# Side-chain swaps in a minibinder against a Meloidogyne 4HBT protein

The target was a 4HBT domain-containing protein from Meloidogyne.

Target sequence: MTATLIDIVTTTALIATPQGRPGVSIDLTINYLAPAKLGETIIIDAWVNKLGKTLGYTSANIYRKSDNTKIVTALHTKAFPIGYNKLI

Starting binder: MKIFIRILLPRPLSERERRRAARRLRRWYPRMRRRLRRMGIRIRRFRVEDPDGFIIVSAEDDSDHLEIVWRPRP

Structure prediction before any mutation:
Amino acid sequence: MTATLIDIVTTTALIATPQGRPGVSIDLTINYLAPAKLGETIIIDAWVNKLGKTLGYTSANIYRKSDNTKIVTALHTKAFPIGYNKLI
Amino acid sequence: MKIFIRILLPRPLSERERRRAARRLRRWYPRMRRRLRRMGIRIRRFRVEDPDGFIIVSAEDDSDHLEIVWRPRP
Repeated sequence: MTATLIDIVTTTALIATPQGRPGVSIDLTINYLAPAKLGETIIIDAWVNKLGKTLGYTSANIYRKSDNTKIVTALHTKAFPIGYNKLI
Repeated sequence: MKIFIRILLPRPLSERERRRAARRLRRWYPRMRRRLRRMGIRIRRFRVEDPDGFIIVSAEDDSDHLEIVWRPRP
């Protein structure tokens, strides 16, 4: 569940970025920093660290809304193979 | 569980850039919605708004919210 949600939100950040594209996932690292509690509200921040010609580097953090504790940090690298831009 | 999603942009977008981003996000939305539904996250209404130089993506549901804001990064 966490990995899929990170993939969705970081890809959305890429698409919101000028010249951004959805790309394909090639590396996803997730660090679980604190436990998530059932029924909690979470906030997910996602952003683009660097948008290159062939690679996009993105990040996400997940916070517990009640006390702003960071519970997850993640790095997601996406690739844009040659010719990919014509298909977006 | 309630999920608030914030998309952080590295700089403010021009009006043209916001319009183009909104078009890309609307095109992407059906795929995003399908994946979220498989996770049990339901979005009843999808809106892309651009007041004051940032794009807001919002969902009408009991618990789920998507928001895109400009935020300076280092």

All structures and effects on binding described here were computed, not measured in a laboratory.

Candidate 1. The predicted consequence of A21F with R24T was weakened binding. In the binder's helix, F21 extended the alanine's contact with target A16 to T12 and I15, but T24 lost the arginine's hydrogen bonds to the target backbone at I15 and T17. Binder R20 took over those bonds, so the cause was unclear. The starting design remained the parent.

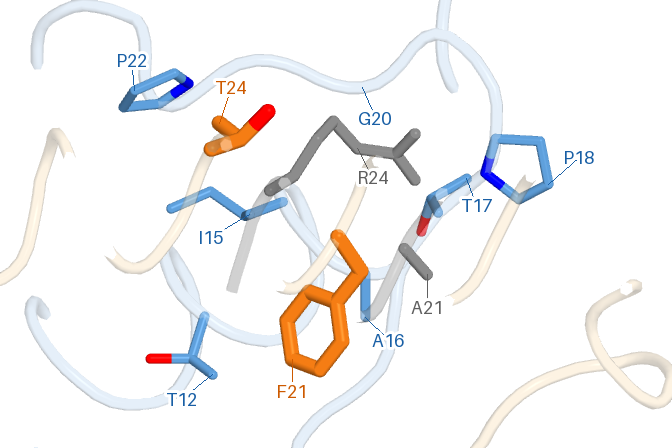
A21F and R24T near target T12, I15, A16 and T17, with old side chains gray, new ones orange and target residues blue. Throughout, dashed lines are the polar contacts of just the one model drawn; only those that persist from model to model count as bonds in the text.

Candidate 2. By the model's account, W70P with R73H likely enhanced binding. Both sat in the binder's C-terminal loop. P70 grazed target Y32, where the tryptophan had held no steady contact, and H73 gave up the arginine's packing on target W47. These contacts did not explain the gain. This became the parent.

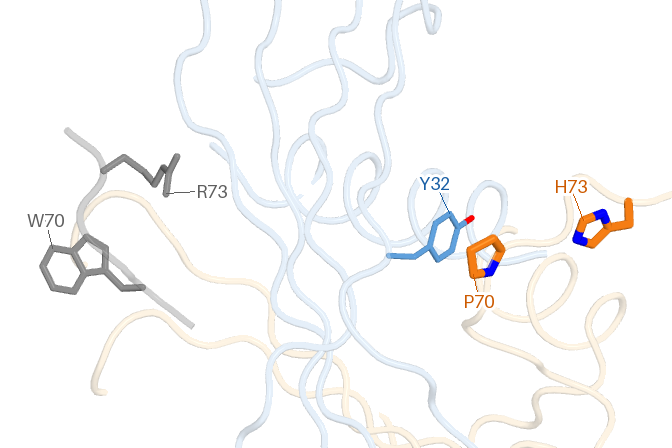
W70P and R73H with target Y32, the old binder overlaid on the new pose.

Candidate 3. In the modelled complex, I7Y with M39H was a strongly affinity-reducing change. On the binder's first strand, Y7 kept target T12 and A13 and added V9 and A46, while helical H39 retained target M1 and T4 but lost L5. The tyrosine may have crowded its site, or the polar histidine suited a greasy patch poorly.

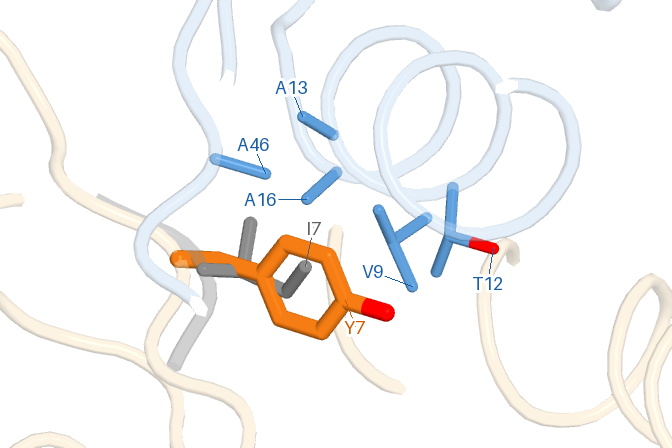
I7Y among target V9, T12, A13 and A46.

Candidate 4. R6M with L25Y resulted in much weaker predicted binding. M6 kept the strand's backbone hydrogen bonds but lost the salt bridge to target D45 and the packing against I43. In the helix, Y25 still touched target A16 and reached T12, hydrogen-bonding to its backbone. Accommodating that larger ring may have cost more than the bond returned.

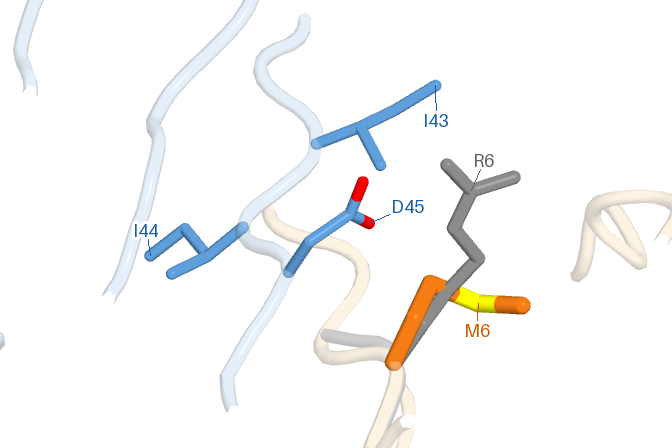
R6M opposite target I43, I44 and D45.

Candidate 5. According to the model, D62P with I68L likely enhanced binding. Loop position 62 had no steady target contact either way, and L68, in the fifth strand, lost the isoleucine's contact with target I71. Elsewhere, binder I41 met target M1 and binder M39 left target L5. Proline may have stiffened the loop, but the contacts offered no clear explanation. Both swaps were carried forward.

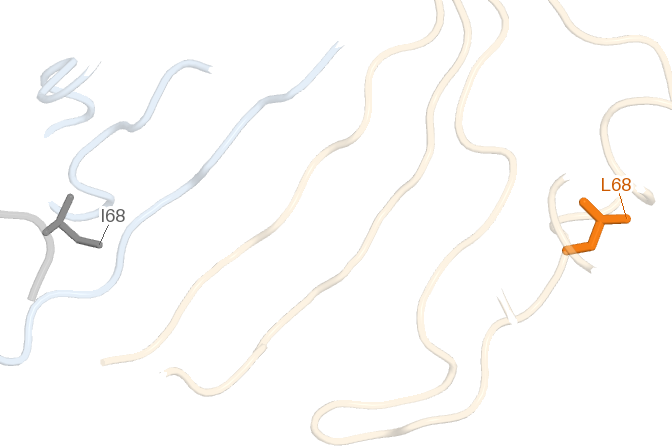
I68L, with the old binder overlaid on the new pose.

Candidate 6. For the complex, F4L with L9Q was computed to reduce affinity. On the first strand, F4 had covered target T41, I43 and K65, whereas leucine reached only I43. Q9 merely brushed target A16, where L9 had packed, and the binder shifted. Either loss of nonpolar contact could have been responsible.

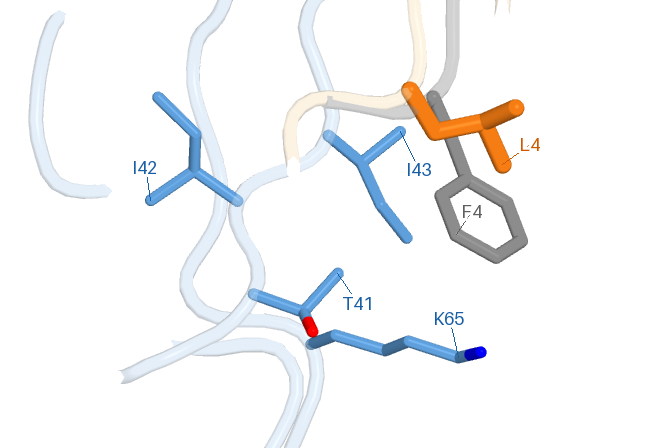
F4L beside target T41, I42, I43 and K65.

Candidate 7. The expected consequence of E67R with V69G was weakened binding. Neither position, near the binder's C-terminus, had steadily engaged the target. R67 now made a backbone hydrogen bond to target T2 and G69 skimmed Y32, but binder F4 came off target I43 and K65. Glycine's flexibility may have loosened the fold.

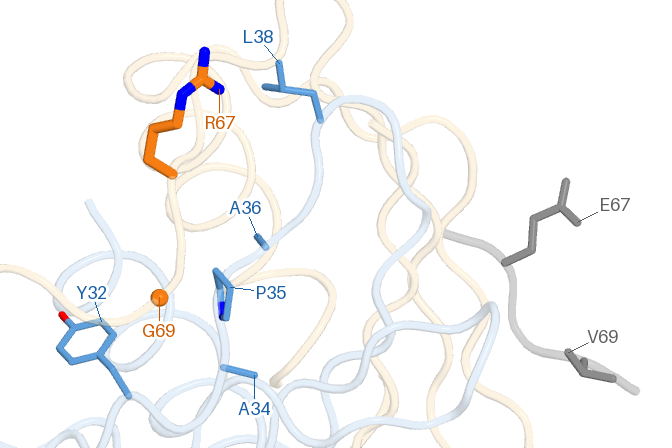
E67R and V69G with target Y32, A34 and P35, the old binder overlaid on the new pose.

Candidate 8. From what the model said, R6K with I7V likely had little effect on binding. K6 kept the backbone pairing and touched target D45 without a salt bridge, while V7 held target A13 but lost T12. The salt bridge thus looked dispensable here, and a smaller β-branched residue seemed acceptable at position 7. The parent was retained.

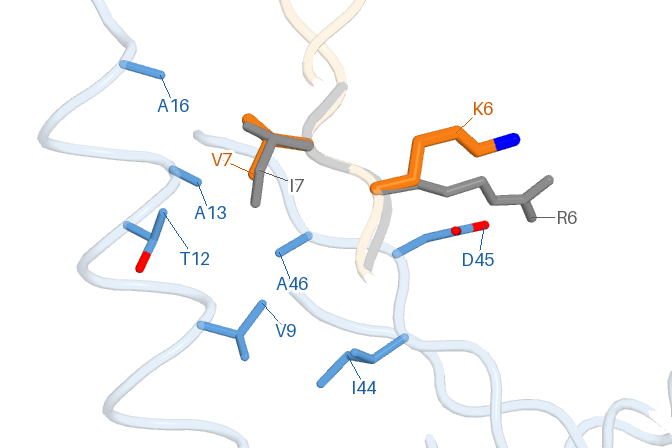
R6K and I7V near target T12, A13 and D45.

Candidate 9. In the predicted complex, M1L with L36W reduced affinity sharply. Binder M1 had rested on target I42, but leucine only grazed target M1 and E40. Helical W36 met target I8 as the leucine had, while binder I5 lost target I44. The bulky indole may have disturbed nearby packing, although the N-terminal loss could also have mattered.

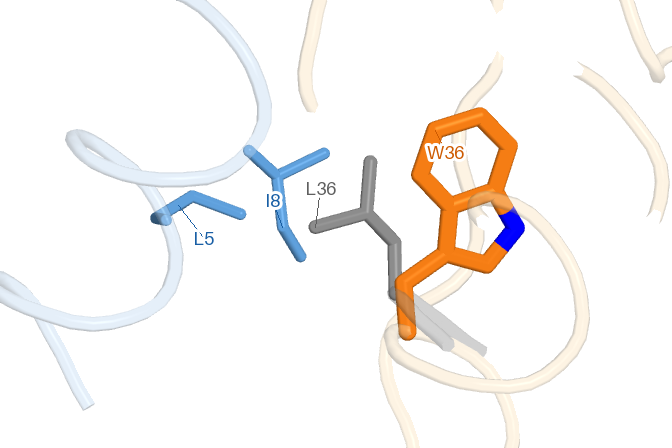
L36W beside target L5 and I8.

Candidate 10. M1G with R11K led to weaker computed binding. Glycine had no side chain to cover target I42, and K11, in a loop, lost the arginine's glancing contact with target P18. Binder L13 and E17 also left P18. Both replacements of binder M1 had now accompanied a decline, suggesting that its packing was useful.

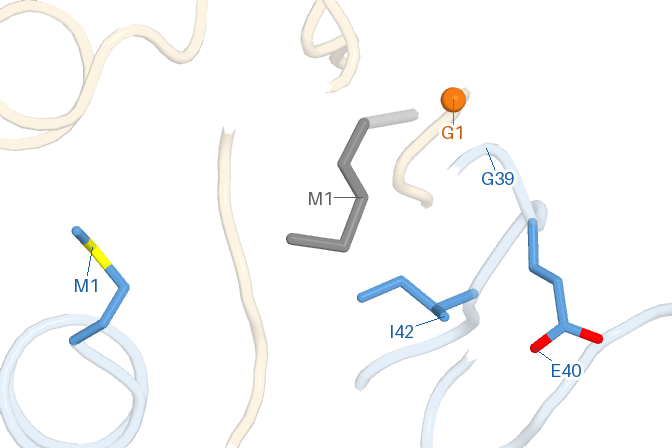
M1G near target M1, G39, E40 and I42.

Candidate 11. The model indicated that R6Y with L13A likely diminished binding. Y6 preserved the backbone pairing and the packing on target I43 and D45, though not the salt bridge. The alanine fell short of target P18, and binder E17 lost P18 too. Since candidate 8 had tolerated losing the salt bridge, the shortened loop side chain was a plausible cause.

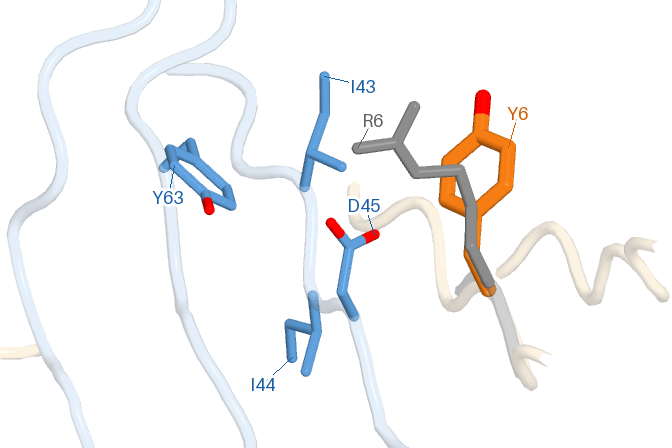
R6Y opposite target I43, D45 and Y63.

Candidate 12. For the modelled complex, K2N with R35V was an affinity-neutral change. N2 kept the backbone hydrogen bond to target I42 and added contact with T41, while helical V35 lay against target I8 as arginine had. Neither positive charge appeared necessary, and the parent stayed as it was.

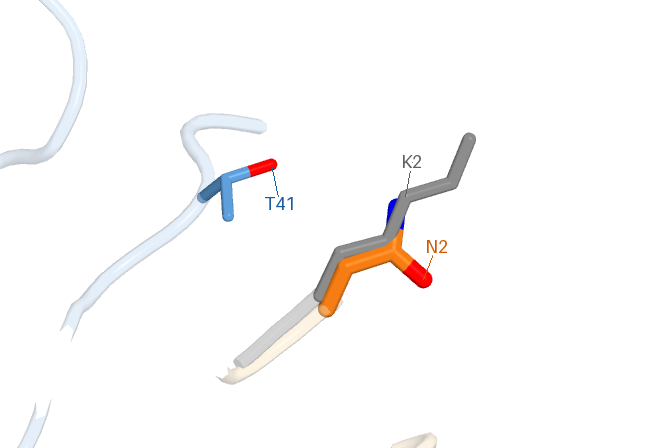
K2N beside target T41.

Candidate 13. The predicted consequence of I7R with M39W was greatly weakened binding. R7 touched target A13 and A16 instead of T12 and A13. W39 kept target M1 and T4, but binder I41 lost its contact with the former. Placing a long, charged side chain against the target's small, uncharged helix residues was probably costly, though tryptophan may have contributed.

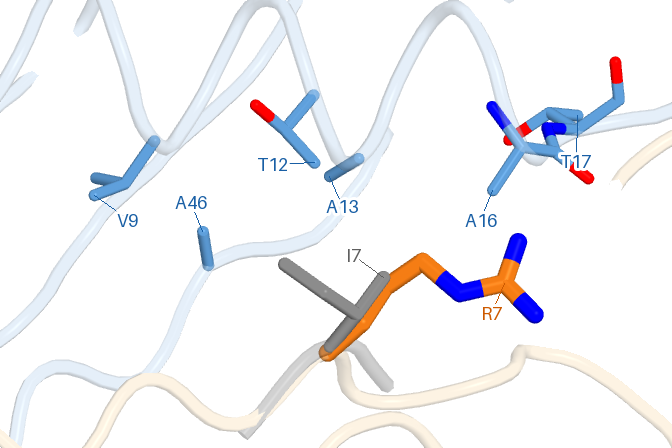
I7R among target V9, T12, A13 and A16.

Candidate 14. Judging from the model, I3R with I7L likely diminished binding severely. R3 extended from target I42 to I44, bringing a charge onto hydrophobic strand residues. L7 touched target T12 and A13 just as isoleucine had. The cost could have come from burying arginine or from losing β-branching at position 7.

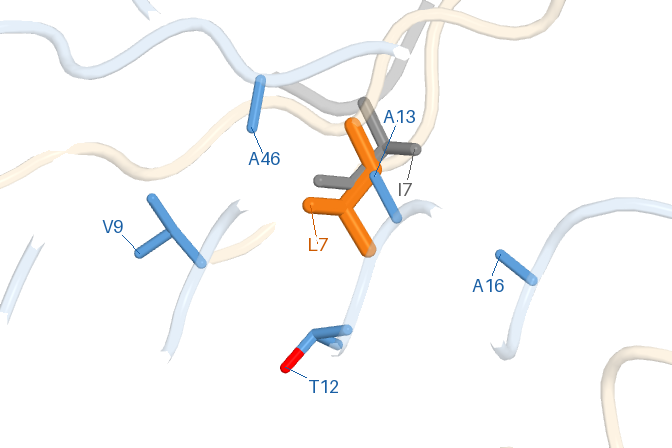
I7L among target V9, T12, A13 and A46.

Candidate 15. In the computed complex, R6E with I7P was strongly affinity-reducing. E6 lost the backbone bonds to target I44 and A46 and the salt bridge to D45, P7 made no lasting contact, and the binder moved. Proline lacks an amide hydrogen and fits strands poorly, so it probably broke the pairing, while glutamate may have been repelled by D45.

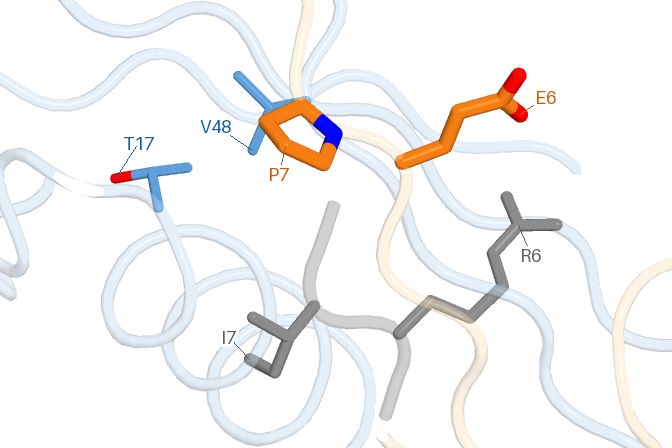
R6E and I7P with target T17 and V48, the old binder overlaid on the new pose.

Candidate 16. R6K with L9Y brought weaker predicted binding. K6 held the backbone pairing and target I43 but left D45, and Y9 only skimmed target A16 and T17, where leucine had packed on A16. Because lysine had been tolerated in candidate 8, suspicion fell mainly on the tyrosine.

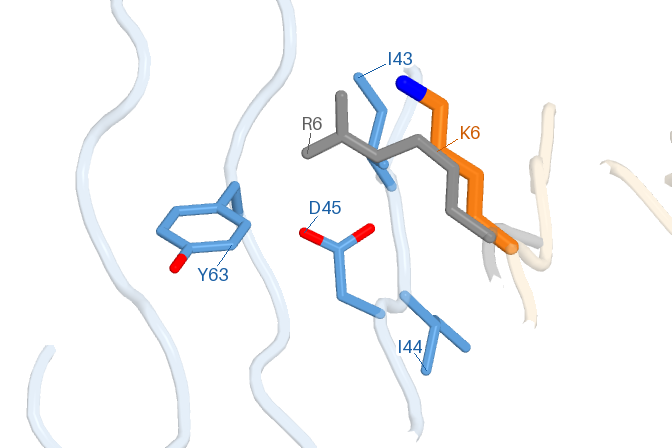
R6K opposite target I43, D45 and Y63.

Candidate 17. By the model's reckoning, L8I with R47E likely left binding about the same. I8 of the binder kept the backbone bond to target A46 and the contact with D45, losing W47. Binder position 47, in the third strand, had no steady target contact with either charge. Neither swap was kept.

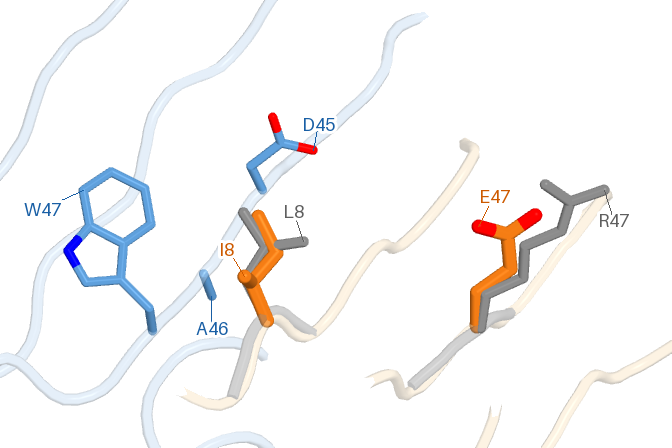
L8I and R47E with target D45, A46 and W47.

The best design was candidate 5, which carried D62P, I68L, W70P and R73H and was predicted to bind far better than the start. None of these residues steadily touched the target, so their benefit was presumably indirect.

Final binder: MKIFIRILLPRPLSERERRRAARRLRRWYPRMRRRLRRMGIRIRRFRVEDPDGFIIVSAEDPSDHLELVPRPHP

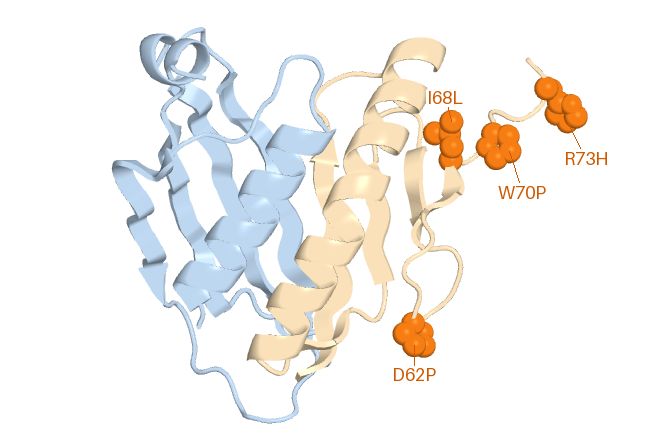
The final complex, with the target pale blue, the binder pale orange and side chains changed from the start as orange spheres.

The predictions favored a binder strand whose residues 2, 4, 6 and 8 paired through the backbone with target I42, I44 and A46. Along it, they preferred hydrophobic M1 and I3 against target I42, aromatic F4 across T41, I43 and K65, a compact β-branched residue 7 against A13, and L9 against A16. Position 6 accepted arginine or, alongside V7, lysine. Beyond the strand, the best design set L13 on target P18, hydrogen-bonded R24 to the target backbone, and covered the target helix with nonpolar L25, W28, M32, L36 and M39.

Because swaps came in pairs, each single-position preference remained an inference. The predictions disfavored designs with charge at binder positions 3 or 7, proline in the pairing strand, aromatic rings at 7, 9, 25, 36 or 39, or trimmed side chains at 1, 4 or 13.